# Side-chain requirements for a minibinder against a Bacilli alpha/beta hydrolase

A site made almost entirely of loops poses an awkward chemical problem. On this alpha/beta hydrolase from Bacilli, backbone amides and carbonyls lie among acidic, aliphatic and aromatic side chains. A binder must cover the nonpolar surface while compensating the polar groups for the water it displaces.

Target sequence: MKRHVLFIHSAGPQGLHQGSSSLFAYLQSALGPDHDLRKPELPNPENPEYELWKIKLEQELQMLKGDVILIGHSLGGSVLLKYLSEEGCNLEISGFFSIAAPYWGINEDWQRDDFILSENFSTKLPLIPKMYLYHSRHENIVPFAHLEHYIQKLPESNIRVIEGDSHLFQNGLPEFVKDIKNFTSTSSG

Starting minibinder, 66 residues: MPDLIALIAKLEGDPSEPPEEPVLVRDDDGRLFAITWTRDGRYADYYIVDLSSDSRRRYRLRVLIV

Predicted structure:
Amino acid sequence: MKRHVLFIHSAGPQGLHQGSSSLFAYLQSALGPDHDLRKPELPNPENPEYELWKIKLEQELQMLKGDVILIGHSLGGSVLLKYLSEEGCNLEISGFFSIAAPYWGINEDWQRDDFILSENFSTKLPLIPKMYLYHSRHENIVPFAHLEHYIQKLPESNIRVIEGDSHLFQNGLPEFVKDIKNFTSTSSG
Amino acid sequence: MPDLIALIAKLEGDPSEPPEEPVLVRDDDGRLFAITWTRDGRYADYYIVDLSSDSRRRYRLRVLIV
Repeated sequence: MKRHVLFIHSAGPQGLHQGSSSLFAYLQSALGPDHDLRKPELPNPENPEYELWKIKLEQELQMLKGDVILIGHSLGGSVLLKYLSEEGCNLEISGFFSIAAPYWGINEDWQRDDFILSENFSTKLPLIPKMYLYHSRHENIVPFAHLEHYIQKLPESNIRVIEGDSHLFQNGLPEFVKDIKNFTSTSSG
Repeated sequence: MPDLIALIAKLEGDPSEPPEEPVLVRDDDGRLFAITWTRDGRYADYYIVDLSSDSRRRYRLRVLIV
């Protein structure tokens, strides 16, 4: 049975070398045919609305059975955490991978009410045995302080600080591919 | 009126890395546009000039890029 991997992309245009396109292609080339890897097209990516992304995410999850690996890039990571904390999930979530996710509400520049997580969101998450958080130390799109806030809320997560300034990881993210390959290889039962 | 969202999706490259010179793009109707943009934190501001129009009509589009 193939492993379901659902990738929720970043905001903004998703054309060639834009948004999550290169990172997804990198992951797709790294994973073998044993993975059912999908990146649904989220609505209005240049001006996203949580309610529309939630509906699309619900539809995608309803088509799956068994367990799923969830990956969020930037806004996609924020949306996944909000969705899981508020709606739960009927699937078993074997792993969650969040790459460069903004912590909405962190300060005046990050005030989108529809993306803000509740103060106790971490206590509302379903069981997720393995959580990985990745962030470039010096990126200038989502400041590193956002990861530091996630660390405080999700202290049991595996933290991967990437030296450099990439937000889109257009040349790949070797630590991410290594982690997901080791995860899927060692977790097979 | 041109579909500005579809137009910027035809651009190649990282929106957080503005080009030094305008990028030329054709829409699906064959109209030619010159596009520049600037990064403003979590947003990109696109400035679009319709080179196929006599008046050189201009558009602005602000896009979330996180």

All structures and binding outcomes here are computed, and none has been tested by experiment. Each trial edits the binder and is compared with the current lead, initially the starting design.

## 1. I5A

The edit I5A, in the binder's first helix, is predicted to stabilize the complex greatly, and the variant becomes the current lead. Ala5 rests against target Glu46, as Ile5 does. Nearby, a backbone hydrogen bond to target Gln18 passes from binder Leu11 to binder Gly13. A branched hydrophobic side chain may fit poorly beside the acidic glutamate, so that removing it lets the helix settle differently.

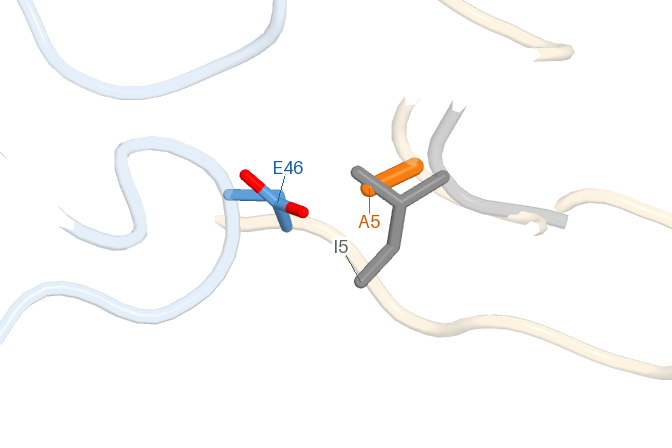
Edit I5A beside target Glu46, with the old side chain in gray, the new one in orange and the target in blue. Throughout, dashed lines are the polar contacts of just the one model drawn; a bond that most other predictions lack is treated as absent in the text.

## 2. V63N

With V63N, in the fourth strand, computed binding goes down sharply, and Val63 is retained. Asn63 still meets target Glu46, but binder Ala5 loses its contact with that residue and binder Pro15 leaves target Pro13. A new backbone hydrogen bond between binder Gly13 and target Leu16 does not compensate. Valine favors extended conformations much more than asparagine does, so the edit may unsettle the strand.

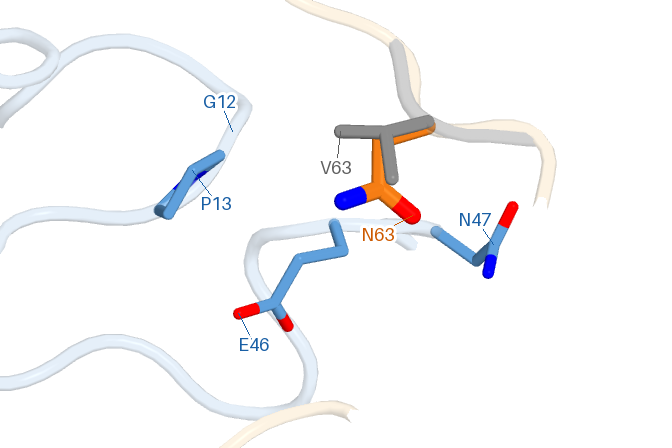
Edit V63N with target Gly12, Pro13, Glu46 and Asn47.

## 3. A9T

A9T, in the first helix, is expected to help and joins the current lead. Ala9 only grazes target Pro13, Gly15 and Gln18. Thr9 extends this light contact to target Glu46, while binder Asp14 eases away from target Leu168. A side chain larger than alanine may fill the space better, although such faint contacts do not fully explain the gain.

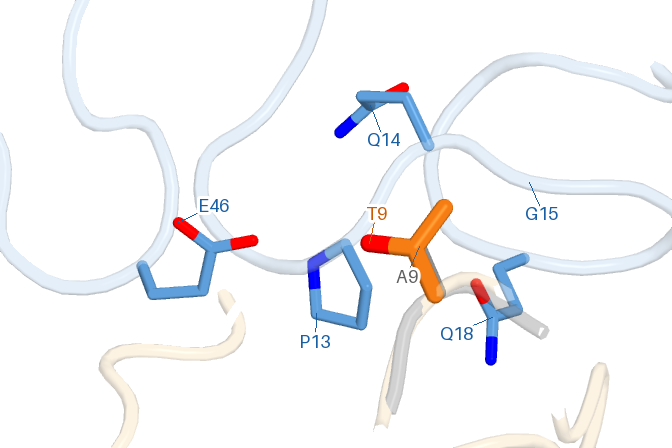
Edit A9T with target Pro13, Gly15, Gln18 and Glu46.

## 4. R42A

The loop edit R42A leaves computed binding about the same and is not carried forward. Arg42 lies against target Trp104, Asp109 and Trp110 and hydrogen-bonds to the Asp109 backbone, whereas Ala42 reaches only Trp110. The arginine's extensive contacts apparently bring little net benefit, perhaps because ordering and desolvating a long charged side chain is costly.

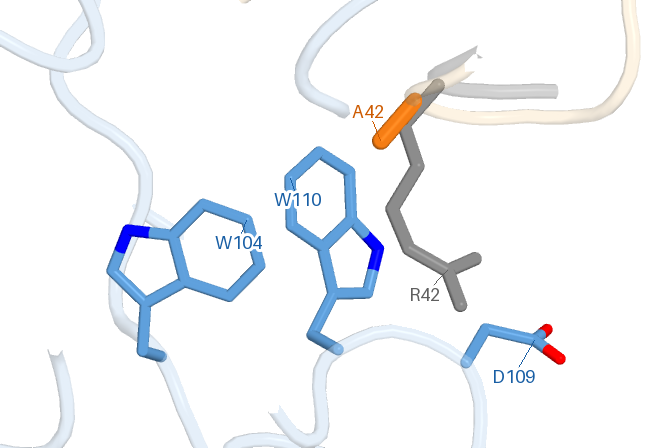
Edit R42A with target Trp104, Asp109 and Trp110.

## 5. P15R

P15R, in the loop after the first helix, gives a poorer predicted binder, so the proline stays. Pro15 sits against target Pro13, but Arg15 finds no lasting partner. The hydrogen bonds from binder Gly13 to target Gln18 and from binder Arg39 to the side chain of target Asn140 also disappear, and binder Arg42 leaves target Trp104. Proline restricts its own backbone, and these scattered losses suggest that it helps position the binder.

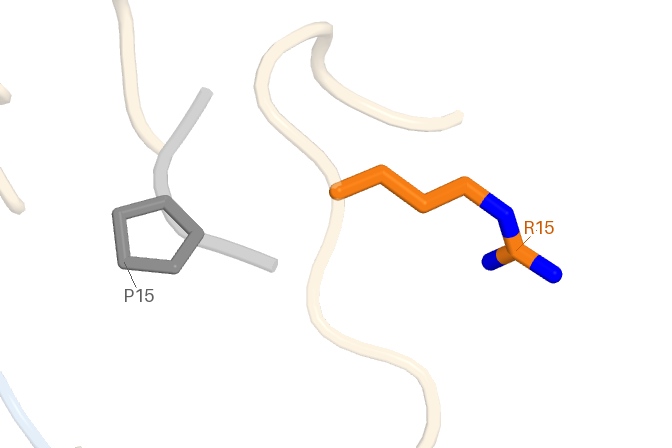
Edit P15R, with the old binder laid onto the new pose and no target residue close enough to be drawn.

## 6. A5S and D14E

Together, A5S in the helix and D14E in the following loop make no appreciable difference to predicted binding, and neither is kept. Ser5 hydrogen-bonds to target Glu46 in place of alanine's simple contact. Where Asp14 only brushes target His17, Leu168 and Gln170, Glu14 lies against Leu168 and hydrogen-bonds to the backbone of target Gly19. The new bonds may merely replace bonds to water, or the edits may offset each other.

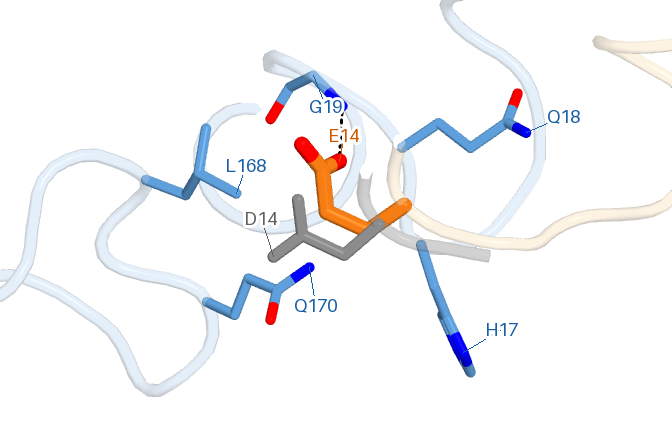
Edit D14E with target His17, Gly19, Leu168 and Gln170.

## 7. R39W

R39W, in the second strand, is predicted to destabilize the complex severely and is dropped. Arg39 hydrogen-bonds to both the backbone and side chain of target Asn140, and lies against that residue and target Ile141. Trp39 retains only the Ile141 contact. The rest of the interface shifts too: binder Glu12 leaves target Leu16, binder Leu11 replaces Gly13 at target Gln18, and binder Ile65 replaces Pro15 at target Pro13. A rigid indole probably cannot reproduce the reach and hydrogen-bond geometry of arginine.

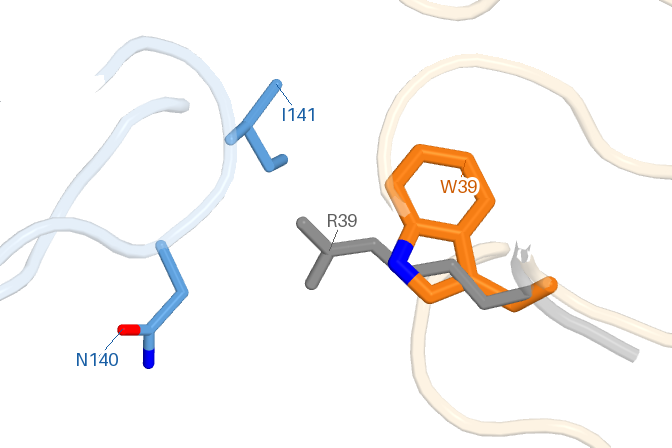
Edit R39W with target Asn140 and Ile141.

## 8. V66Y

At the binder's C-terminus, V66Y is expected to hurt badly, and the current lead stands. Val66 nestles among target Pro102, Trp104, Trp110 and Val142, while its backbone hydrogen-bonds to target Ala11, Ser74 and Leu75. Tyr66 gives up all of this and lies against target Ile141 and His167 instead. Binder Arg39 also loses its packing against target Asn140 and Ile141. The likely cause is a pocket too small for the aromatic ring, whose relocation disrupts the backbone bonds as well.

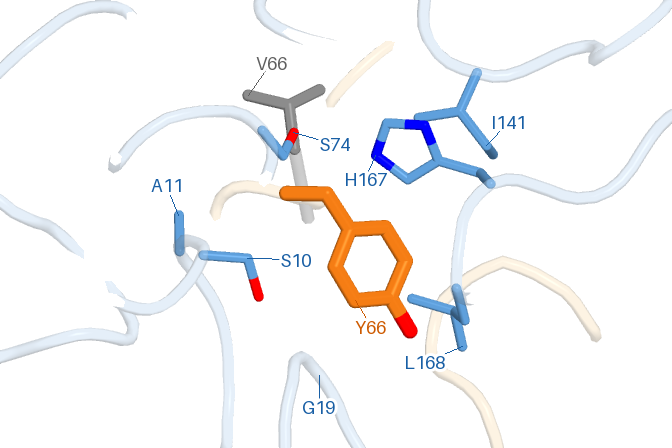
Edit V66Y with target Ala11, Ser74, Ile141 and His167.

## 9. T9R

Computed binding holds roughly level with the helix edit T9R, so Thr9 remains. In place of threonine's glancing contacts, Arg9 lies along target Pro13 and Pro45 and forms a salt bridge with target Glu46. Meanwhile, binder Arg42 loses touch with target Trp104. The position evidently has room for a long side chain, but the charge pair may repay little more than its cost in hydration and flexibility.

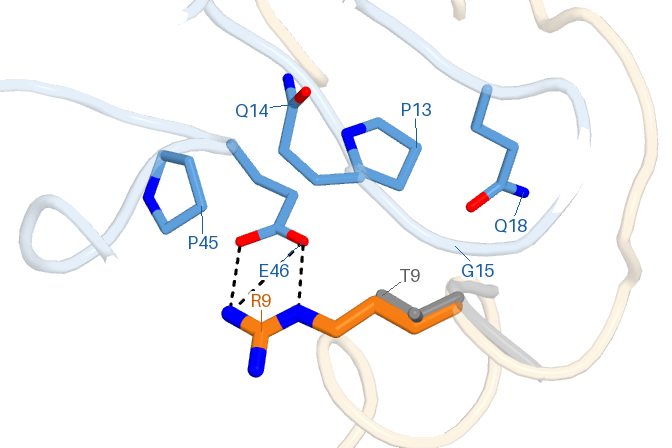
Edit T9R with target Pro13, Pro45 and Glu46.

## 10. R39L and L64F

Combining R39L in the second strand with L64F in the fourth yields a far poorer predicted binder, and both edits are discarded. Leu39 has no stable contact with the target, forfeiting arginine's interactions with Asn140 and Ile141. Phe64 preserves leucine's packing against target Ala11, Pro48 and Trp104 and its backbone hydrogen bonds with target Gly12 and Glu46. In the binder's loop, Gly13 and Pro15 lose contacts while Asp14 regains target Leu168. The pattern points toward the loss of Arg39, but neither edit is tested alone, and phenylalanine may share the blame.

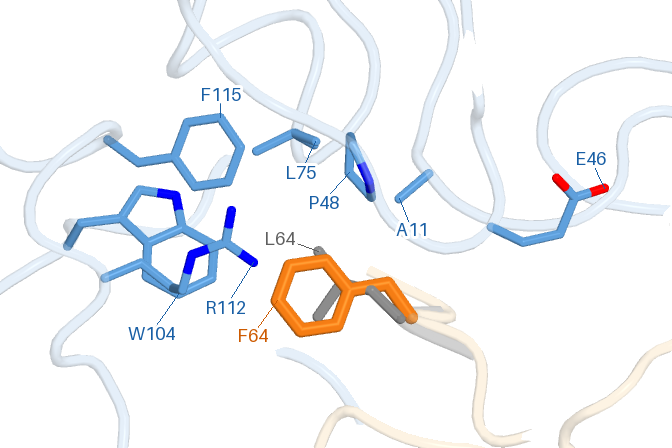
Edit L64F with target Ala11, Glu46, Pro48 and Trp104.

## 11. L64E

Computed binding goes down steeply with L64E, and the current lead keeps its leucine. Glu64 maintains the backbone bonds and the contact with target Pro48, and adds a salt bridge to target Arg112, but no longer packs against target Ala11 or Trp104. Binder Gly13 also loses its bond to target Gln18, and binder Arg42 its packing against target Asp109. Placing a carboxylate in this largely nonpolar recess probably costs more than the salt bridge returns.

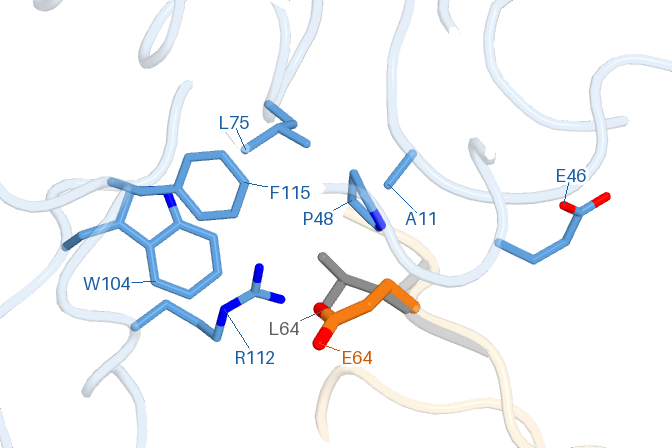
Edit L64E with target Ala11, Pro48, Trp104 and Arg112.

## 12. A5K and T9V

The helix edits A5K and T9V are jointly neutral for predicted binding and are not adopted. Lys5 keeps the contact with target Glu46 and adds a hydrogen bond to target Asn44. Val9 settles against target Pro13, which threonine only skims. Unless the edits cancel, binder position 5 need not be small, and position 9 does not require a hydroxyl.

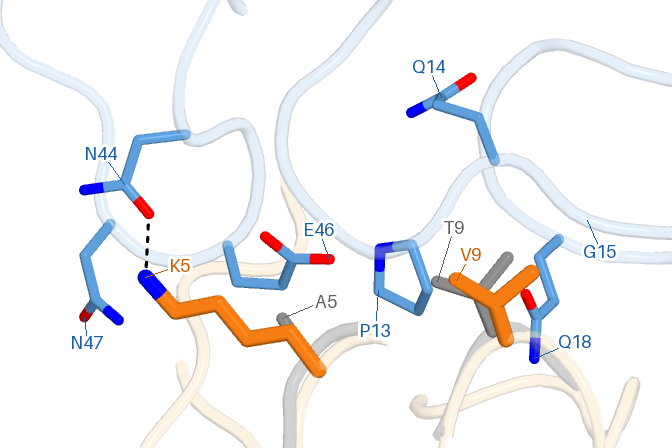
Edits A5K and T9V with target Pro13, Asn44 and Glu46.

## 13. L11V and E12G

L11V and E12G, where the first helix gives way to the loop, are together predicted to stabilize the complex, and both enter the current lead. Val11, like Leu11, makes only marginal contact with target Gln18. Binder Gly12 gives up glutamate's packing against target Leu16 but hydrogen-bonds to Gln18 through its backbone.

Binder Gly13 now pairs with the Leu16 backbone, and binder Asp14 returns to target Leu168, although binder Pro15 and Arg42 lose target Pro13 and Trp104, respectively. Glycine's conformational freedom may let the loop follow the target more closely, but the gain cannot be assigned to either edit alone.

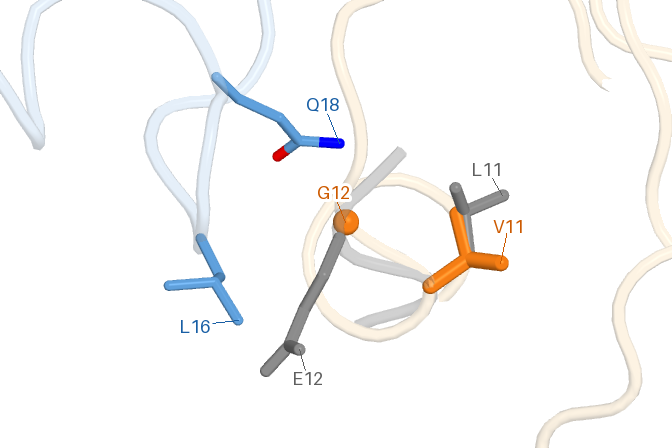
Edits L11V and E12G with target Leu16 and Gln18.

## 14. G13Q

The loop edit G13Q gives a comparable predicted binder, leaving the current lead unchanged. Gln13 keeps glycine's backbone hydrogen bond to target Gln18 but not the pairing with target Leu16. Binder Gly12 loses its own bond to Gln18, while binder Pro15 recovers target Pro13. The loop seems to have alternative arrangements of similar quality.

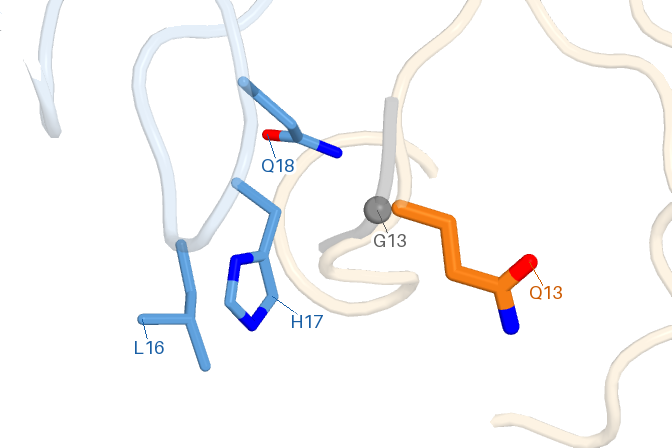
Edit G13Q with target Leu16, His17 and Gln18.

## 15. D14N

D14N, in the same loop, is expected neither to help nor to hurt, and Asp14 stays. Both side chains lie against target Leu168, which suggests that the charge matters little. Around them, binder Pro15 gains contact with target Gln18, binder Gly13 loses its hydrogen bond to that residue, and binder Ser16 leaves target Ile141.

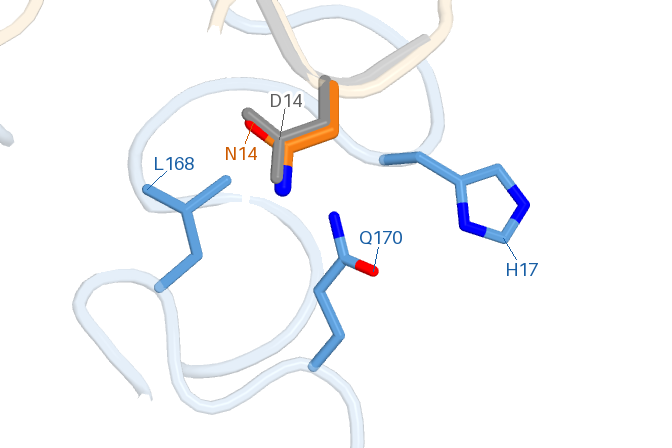
Edit D14N with target His17, Leu168 and Gln170.

## 16. V66K

The C-terminal edit V66K is predicted to destabilize the complex greatly and is rejected. In the current lead, Val66 sits among target Trp104, Trp110 and Val142, with backbone hydrogen bonds to target Ser74 and Leu75. The lysine variant cannot be placed reliably on the target, so its contacts are unknown. A long, charged side chain is plausibly incompatible with a compact hydrophobic pocket.

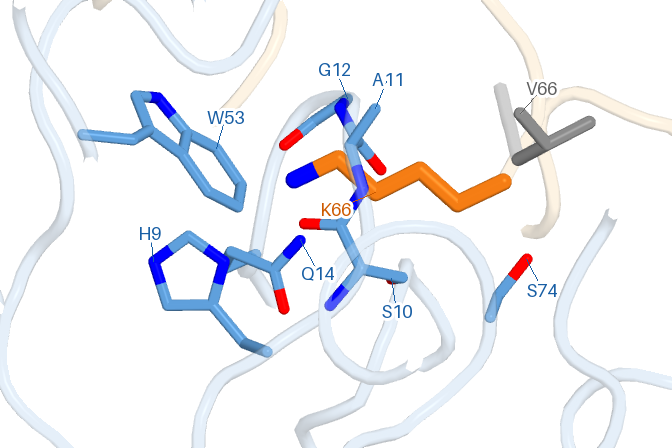
Edit V66K, with the variant laid onto the earlier design's pose near target Ser10, Ala11, Trp53 and Ser74.

## The final design and what the target favors

The best design of the series carries I5A, A9T, L11V and E12G. It is a far better predicted binder than the starting design, and its interface is modelled with confidence.

Final sequence: MPDLAALITKVGGDPSEPPEEPVLVRDDDGRLFAITWTRDGRYADYYIVDLSSDSRRRYRLRVLIV

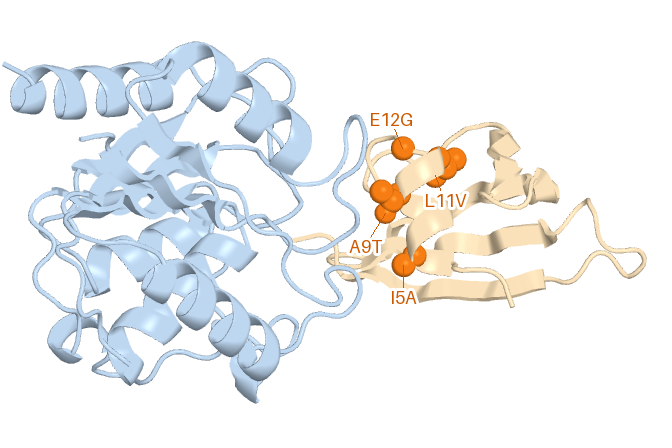
The whole final complex, with the target in pale blue, the binder in pale orange and the side chains that differ from the start as orange spheres.

The predictions favor an interface carried by binder positions 39, 63, 64 and 66. At 66, they prefer a compact hydrophobe, valine, against target Trp104, Trp110 and Val142, with its backbone bonded to target Ser74 and Leu75. At 64, nonpolar leucine covers target Ala11, Pro48 and Trp104 while its backbone pairs with target Gly12 and Glu46, and a strand-forming valine suits the neighboring position 63. At 39, arginine supplies hydrogen bonds to target Asn140 that neither hydrophobic replacement provides.

Along the binder's first helix and loop, the predictions favor alanine strongly over isoleucine at 5, something larger than alanine at 9, Val11 together with Gly12, and proline at 15. Positions 13, 14 and 42 tolerate the replacements tried, and extra side-chain hydrogen bonds or salt bridges from the helix bring no evident computed gain. The changes to avoid are an aromatic ring or a positive charge at 66, a carboxylate at 64, asparagine at 63, a hydrophobe in place of Arg39 and arginine in place of Pro15.